Biochemist: How does a minibinder compete with water for a surface of beta strands, where greasy side chains sit beside polar groups? The target is a CBM2 domain-containing protein from Lachnospiraceae.

Target: MKPSVAPSVAPSVAPSVAPSAEPSVAPVSGVTCKYKVVSDWGSSFQGEIVVTNNSGKTLNGWTLTCDYNCQITSLWNALFVGQTGTKVTVKNPSWDANLADGQSVTISFIASGTDKSAPTNMIVK

Starting binder: GEEEKYPYEENLSPKNRRIVKRVAEKYGVDYQELLMMGPPSLSNPYYHILPHYIQRYRKQGLSAKEAHKKAAKTIKDEYGITPDSN

A model of the two together, with the target as the first chain:
Amino acid sequence: MKPSVAPSVAPSVAPSVAPSAEPSVAPVSGVTCKYKVVSDWGSSFQGEIVVTNNSGKTLNGWTLTCDYNCQITSLWNALFVGQTGTKVTVKNPSWDANLADGQSVTISFIASGTDKSAPTNMIVK
Amino acid sequence: GEEEKYPYEENLSPKNRRIVKRVAEKYGVDYQELLMMGPPSLSNPYYHILPHYIQRYRKQGLSAKEAHKKAAKTIKDEYGITPDSN
């Protein structure tokens, strides 16, 4: 990718290898996520994210990512891949990988702390 | 890829893994699924088994708040662990 394209931009030391290929799956259009708090225990609480598939097709496996301010300490009805800082990753449970058009799954979890703000950037792929 | 095998076990000592395995055996629940109910970074098995007990008490008709409280007490009474475990 060299200089045959001599842009006016000085080449900086970029982290040259941003994940270069785009092997990742694009977000699925028509999938919505709705957050609510189910129960408050003071220093922790139970929340839910309801994922509803209105994409017109069956999802054969899905992954939800979002930014969430509280630490998730337990999660069920889906698999907790992990949380790094605020970035949360959750995937379909092993026993129910398919989410048909018009169907929902309710991801339940326990969060530490008191910040009830909804997750942001909720994306299903 | 993320072809990681479930690193959730990596931070549990052998003793703590046995607690999760005992819960799996006792209730006929998949061990790997219990592991994935807790965060992979923690060494305390409390967080891996807590959702199972919450769900059991919810099915018995307890509110979400009471199910959590009773689950915590059951885990402490049966396994001697609490969320305070380091």
């Amino acid at each position: 990718m060299k200089p045959s394209v001599a842009p006016s931009v000085a080449p900086s030391v970029a982290p040259s290898v941003a994940p270069s290929a785009e092997p990742s799956v694009a977000p699925v259009s028509g999938v919505t996520c709705k957050y609510k708090v189910v129960s408050d225990w003071g220093s922790s609480f139970q929340g839910e994210i309801v994922v509803t598939n209105n994409s017109g097709k069956t999802l054969n496996g899905w992954t939800l990512t979002c930014d969430y301010n509280c630490q998730i300490t337990s999660l069920w009805n889906a698999l907790f891949v992990g949380q790094t800082g605020t970035k949360v990753t959750v995937k379909n449970p092993s026993w129910d990988a398919n989410l048909a058009d018009g169907q929902s799954v309710t991801i339940s979890f326990i969060a530490s702390g008191t910040d009830k703000s909804a997750p942001t950037n909720m994306i299903v792929k | 890829g993320e072809e990681e095998k479930y690193p959730y076990e990596e931070n549990l000592s052998p003793k703590n893994r046995r607690i999760v395995k005992r819960v799996a055996e006792k209730y006929g629940v998949d061990y790997q699924e219990l592991l994935m109910m807790g965060p992979p970074s923690l060494s305390n098995p409390y967080y891996h088994i807590l959702p199972h007990y919450i769900q059991r008490y919810r099915k018995q008709g307890l509110s979400a708040k009471e199910a959590h409280k009773k689950a915590a007490k059951t885990i402490k009474d049966e396994y001697g662990i609490t969320p305070d475990s380091n």

Structural biologist: It has to cover the nonpolar patches while satisfying the polar groups it buries. Every structure and binding outcome here is a computer prediction, not a measurement.

Biochemist: In binder helix 3, Tyr47 rests on target Thr73 and makes a backbone hydrogen bond to Ser74. What about isoleucine in place of Tyr47?

Structural biologist: That gives a predicted loss, so the starting binder remains the working design. No reliable pose emerges, though a branched side chain may fit poorly where a flat ring lay.

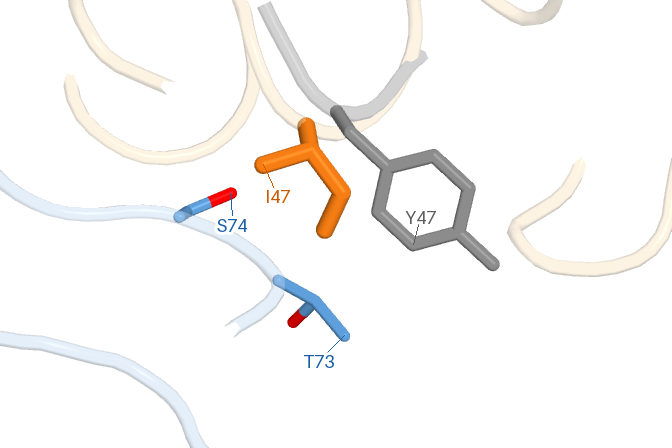
Isoleucine (orange) in place of Tyr47 (gray), overlaid on the earlier pose, with target Thr73 and Ser74 in blue. The close-ups each come from a single predicted structure, whose polar contacts are dashed; the text follows the consensus of the predictions, so the two can differ.

Biochemist: And isoleucine in place of Met36, which touches target Leu79 from helix 2?

Structural biologist: Predicted binding is essentially unchanged, and methionine stays. Isoleucine still meets Leu79. Binder Tyr8 gains contact with that leucine while binder Glu33 loses its hydrogen bond to target Ser94, perhaps an even trade.

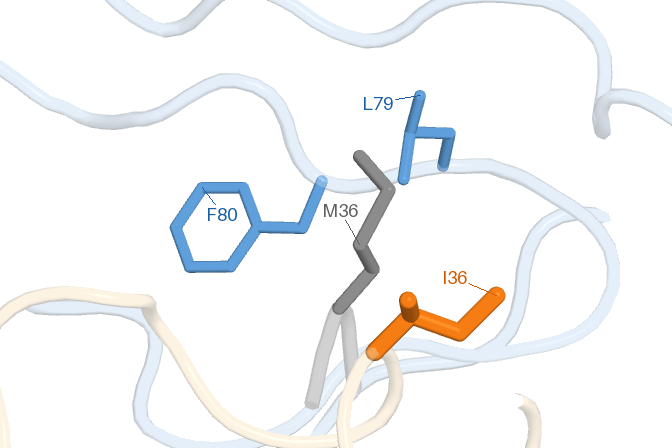
Isoleucine in place of Met36, beside target Leu79 and Phe80.

Biochemist: Binder Leu50 contacts target Ile110, while Lys65 in helix 4 grazes target Ser39, Asp40 and Trp41. What of phenylalanine in place of Leu50, with glutamate in place of Lys65?

Structural biologist: The pair brings a large predicted loss and no dependable pose. The ring might crowd Ile110, or the acid repel Asp40, but this design cannot separate the two.

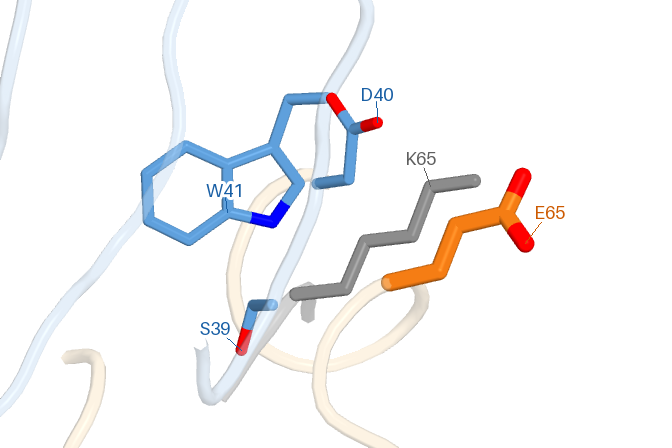
Glutamate in place of Lys65, near target Ser39, Asp40 and Trp41.

Biochemist: What about threonine in place of Leu50, against that same Ile110?

Structural biologist: A loss is predicted, and the binder's placement is uncertain. Threonine is shorter and more polar, so it probably covers Ile110 less well.

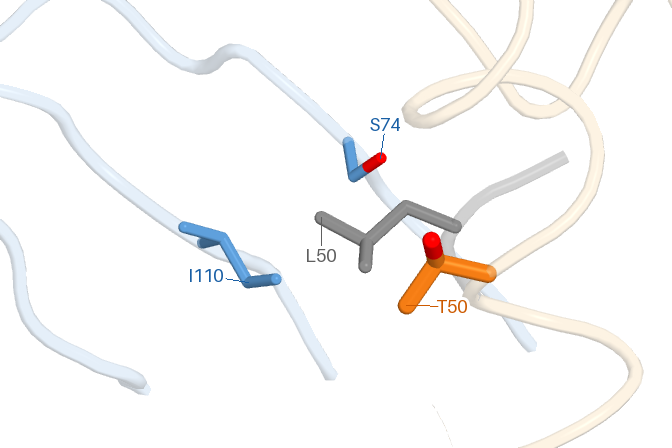
Threonine in place of Leu50, with target Ser74 and Ile110.

Biochemist: Back at the contact with target Leu79, how does glutamate in place of Met36 fare?

Structural biologist: It yields a predicted gain and becomes the working design. Glu36 still leans on Leu79, while binder Glu33 loses its bond to target Ser94 and binder Ile54 leaves target Trp76. These contacts don't explain the gain.

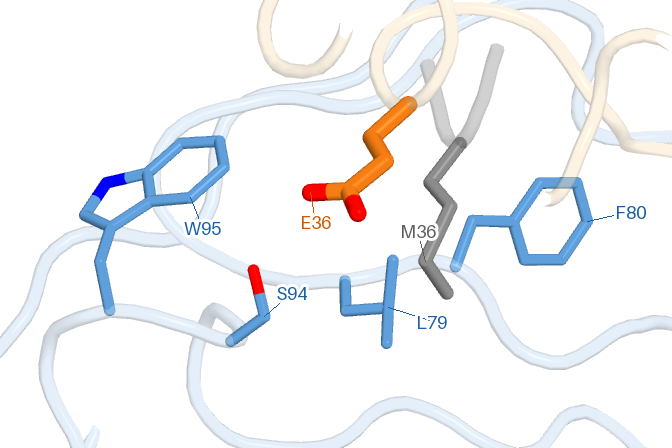
Glutamate in place of Met36, among target Leu79, Phe80, Ser94 and Trp95.

Biochemist: Gln55, in binder helix 3, lies against target Trp76. What happens with glutamate in place of Gln55?

Structural biologist: The predicted gain is large, and the mutation is carried forward. Glu55 keeps the packing and adds a hydrogen bond to Trp76. A carboxylate is a good acceptor for an indole NH, which plausibly accounts for the benefit.

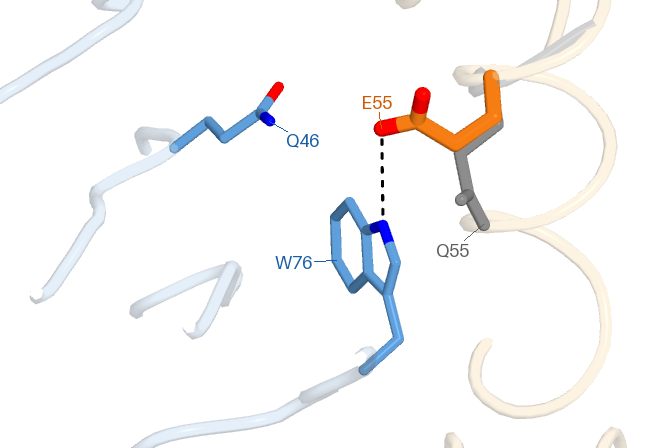
Glutamate in place of Gln55, with the earlier binder overlaid on the new pose near target Gln46 and Trp76.

Biochemist: One helical turn away, what about glutamine in place of Pro51, which sits on target Ser74 and Trp76?

Structural biologist: A large predicted loss follows. There is no trustworthy pose to inspect, but proline's compact ring may fit where a long polar chain cannot.

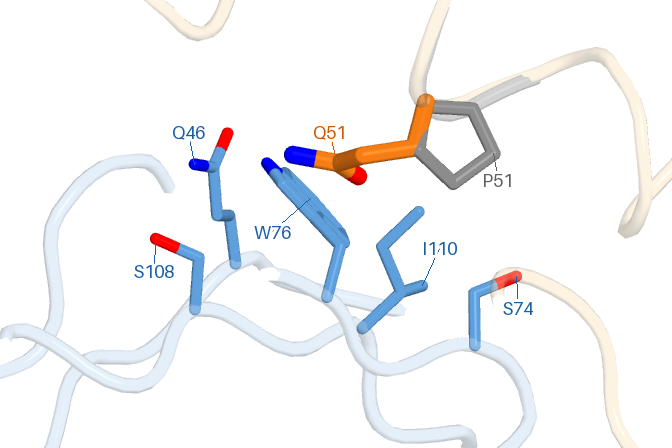
Glutamine in place of Pro51, overlaid on the earlier pose near target Ser74, Trp76 and Ile110.

Biochemist: Binder Met37, in helix 2, touches target Trp76 and hydrogen-bonds to Leu75, backbone to backbone. Suppose leucine in place of Met37 comes with isoleucine in place of Pro51?

Structural biologist: Together they cause a large predicted loss, leaving the pose unresolved. Losing proline's fit against target Ser74 and Trp76 could be responsible, but so could the leucine.

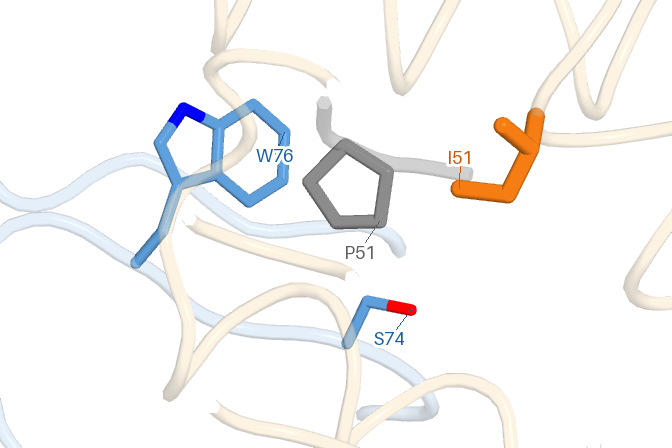
Isoleucine in place of Pro51, overlaid on the earlier pose beside target Ser74 and Trp76.

Biochemist: Take aspartate in place of Glu55, the partner of target Trp76, plus phenylalanine in place of Ala64. That helix 4 alanine only brushes target Val38, Ser39, Trp41 and Gln46.

Structural biologist: The prediction is a large loss, with no convincing pose. Aspartate may be too short to reach Trp76, or phenylalanine too bulky for the gap.

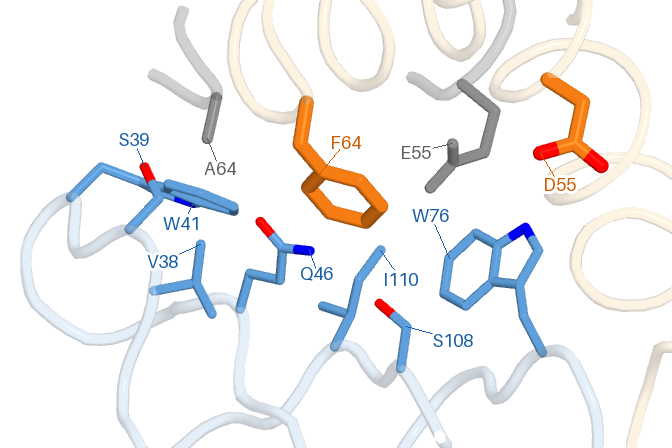
Phenylalanine in place of Ala64 and aspartate in place of Glu55, with target residues including Trp41, Gln46 and Trp76.

Biochemist: What about serine in place of Pro39, a loop residue lying on target Thr73 and Phe80, with valine in place of Ala72, which has no lasting target contact from helix 4?

Structural biologist: This is a predicted gain, and both join the working design. Binder Ser39 keeps those contacts and adds a hydrogen bond between its backbone and that of Thr73, which binder Leu42 now touches too. Val72 still lacks a steady contact. Serine has the backbone NH that proline lacks, an appealing explanation, though neither mutation is tested alone.

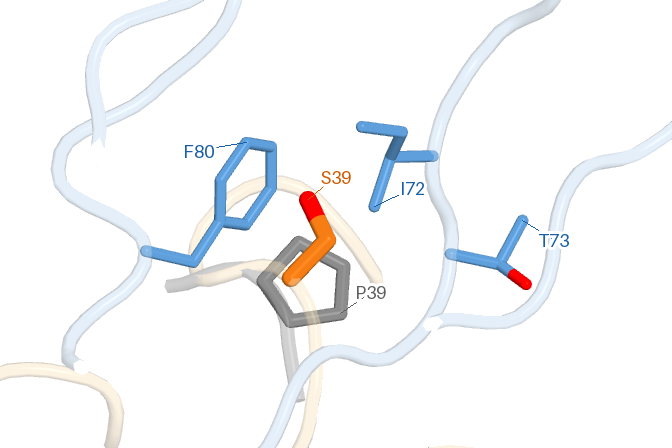
Serine in place of Pro39, beside target Ile72, Thr73 and Phe80.

Biochemist: How about glutamate in place of Met37, at the contact with target Leu75 and Trp76?

Structural biologist: It produces a large predicted loss. Glu37 still touches Trp76, but the backbone bonds to target Leu75 and Thr73 both disappear, and new packing elsewhere doesn't compensate. A partly buried charge may disturb the backbone pairing.

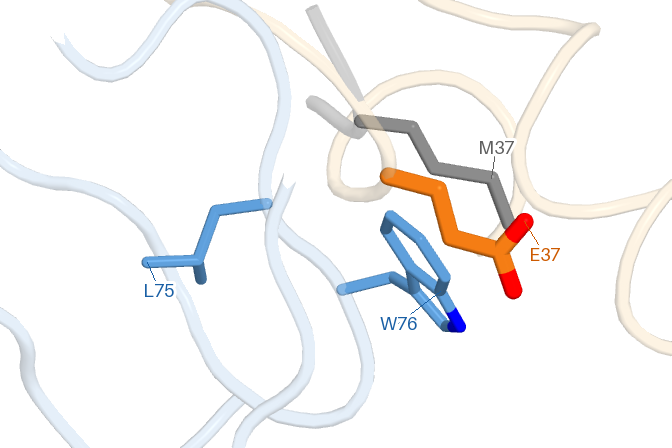
Glutamate in place of Met37, with target Leu75 and Trp76.

Biochemist: And arginine in place of Tyr47, over target Thr73 and Ser74?

Structural biologist: Here too the predicted loss is large. Arginine retains the packing and the backbone bond, so the contacts offer no explanation. Taken with the isoleucine result, it suggests that the aromatic ring matters.

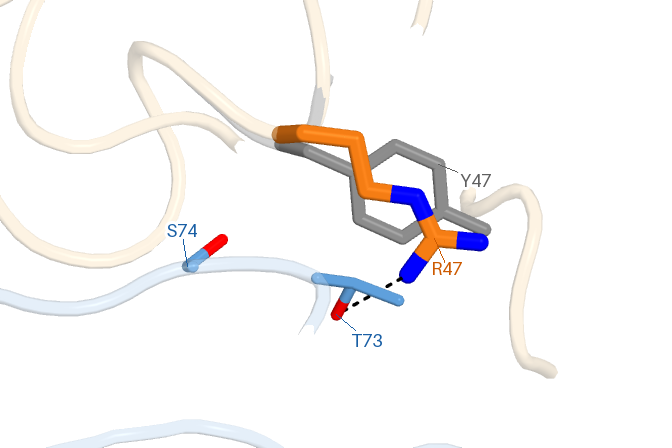
Arginine in place of Tyr47, with target Thr73 and Ser74.

Biochemist: Leu42 reaches target Thr73 from a binder loop. What does phenylalanine in place of Leu42 do?

Structural biologist: It comes out as a predicted loss. The Thr73 contact persists, leaving the cause unclear, although a rigid ring may be harder to accommodate.

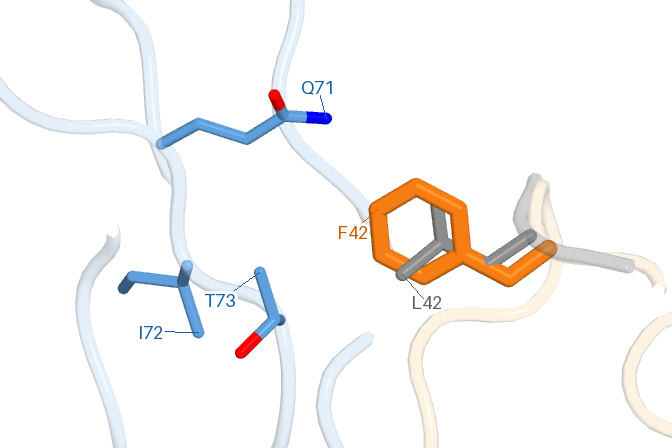
Phenylalanine in place of Leu42, near target Gln71, Ile72 and Thr73.

Biochemist: What about histidine in place of Met37, next to target Leu75 and Trp76?

Structural biologist: The prediction holds about level, so the working design keeps methionine. Histidine preserves both the Leu75 backbone bond and the Trp76 packing, which may be all this position needs.

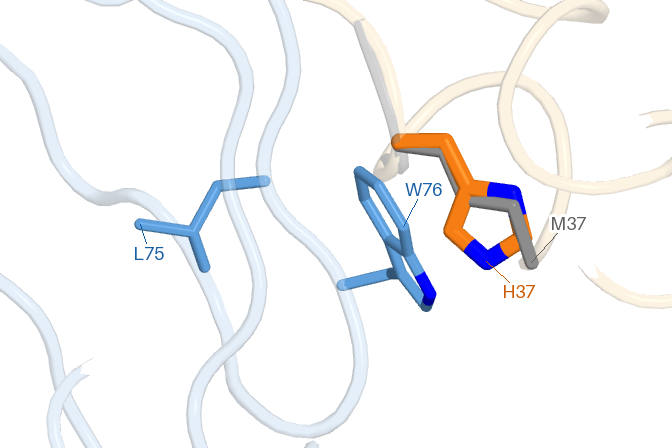
Histidine in place of Met37, beside target Leu75 and Trp76.

Biochemist: And threonine in place of Met37, facing those same partners?

Structural biologist: That design suffers a large predicted loss. The backbone bond survives, but Thr37 misses Trp76, and binder Tyr8 stops packing against target Phe80. Threonine is probably too short to reach the indole.

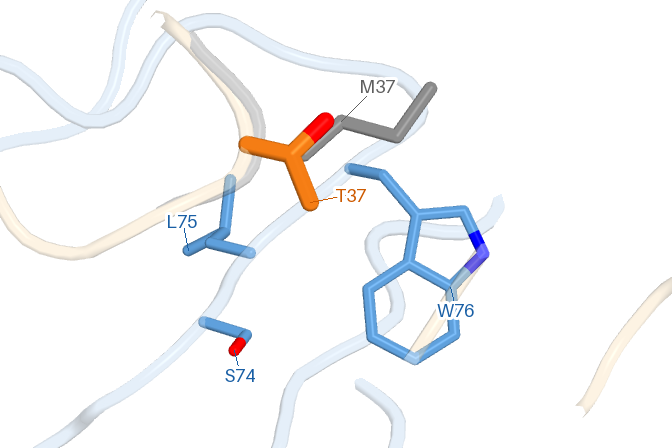
Threonine in place of Met37, with target Ser74, Leu75 and Trp76.

Biochemist: What does phenylalanine in place of Leu50 do on its own, at target Ile110?

Structural biologist: Alone, it is enough for a large predicted loss. Phe50 still meets Ile110, but binder Lys65 loses a backbone hydrogen bond that the working design makes to target Ser39. The extra bulk may push that part of the binder away.

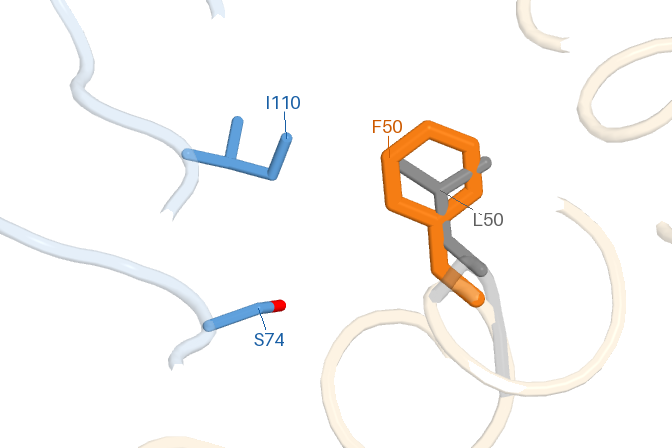
Phenylalanine in place of Leu50, near target Ser74 and Ile110.

Biochemist: And arginine in place of Glu36, which rests on target Leu79?

Structural biologist: A large loss is predicted, although arginine also touches Leu79. Every residue tried here makes that contact, so charge may be what counts: the acid fares best, the two neutral residues are alike, and the base does poorly. No charged partner appears among its contacts to confirm this.

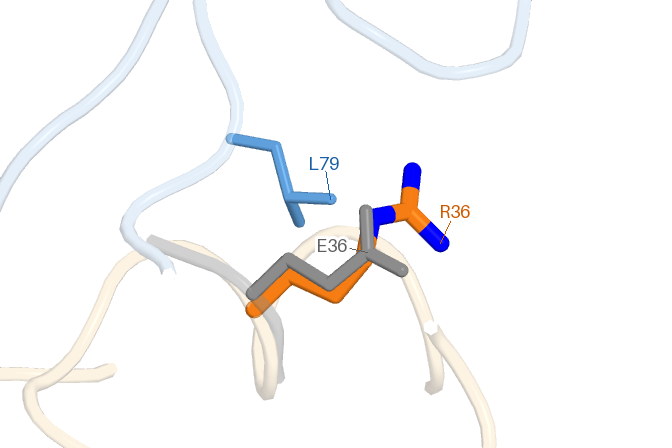
Arginine in place of Glu36, against target Leu79.

Biochemist: Which design is best overall?

Structural biologist: The working design carrying Glu36, Ser39, Glu55 and Val72, which has a confidently modelled interface and a large predicted gain over the start.

Its sequence: GEEEKYPYEENLSPKNRRIVKRVAEKYGVDYQELLEMGSPSLSNPYYHILPHYIERYRKQGLSAKEAHKKAVKTIKDEYGITPDSN

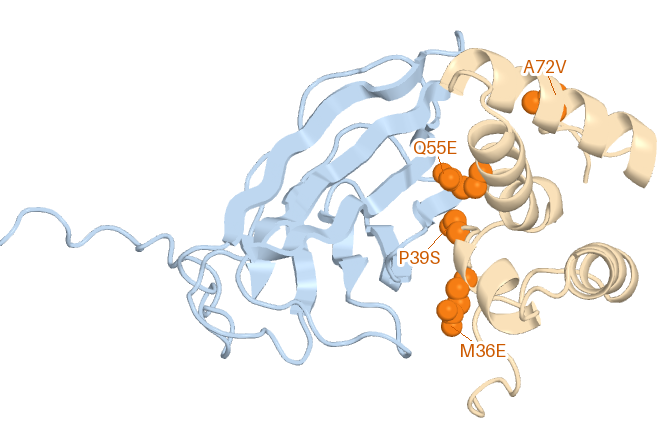
The final complex, with the target pale blue, the binder pale orange and side chains that differ from the start as orange spheres.

Biochemist: So what does this target want from a binder?

Structural biologist: The predictions favor surrounding target Trp76 with a hydrogen-bonding glutamate at binder position 55, a compact proline at 51, and methionine or histidine at 37. They favor backbone pairing from binder positions 37 and 39 to target Leu75 and Thr73, though the serine at 39 is only seen together with Val72. Around that core, they prefer tyrosine at 47 and leucine at 42 against target Thr73, leucine at 50 against target Ile110, and glutamate at 36 against target Leu79. Binder Tyr8 on target Phe80 and binder His68 on target Trp41 extend the modelled interface but are untested.

They disfavor arginine at 36 or 47, isoleucine at 47, glutamate or threonine at 37, glutamine at 51, threonine at 50, and phenylalanine for the leucine at 42 or 50. Keeping a contact is not enough in these predictions, which appear to depend on the size, shape and charge of the side chain making it.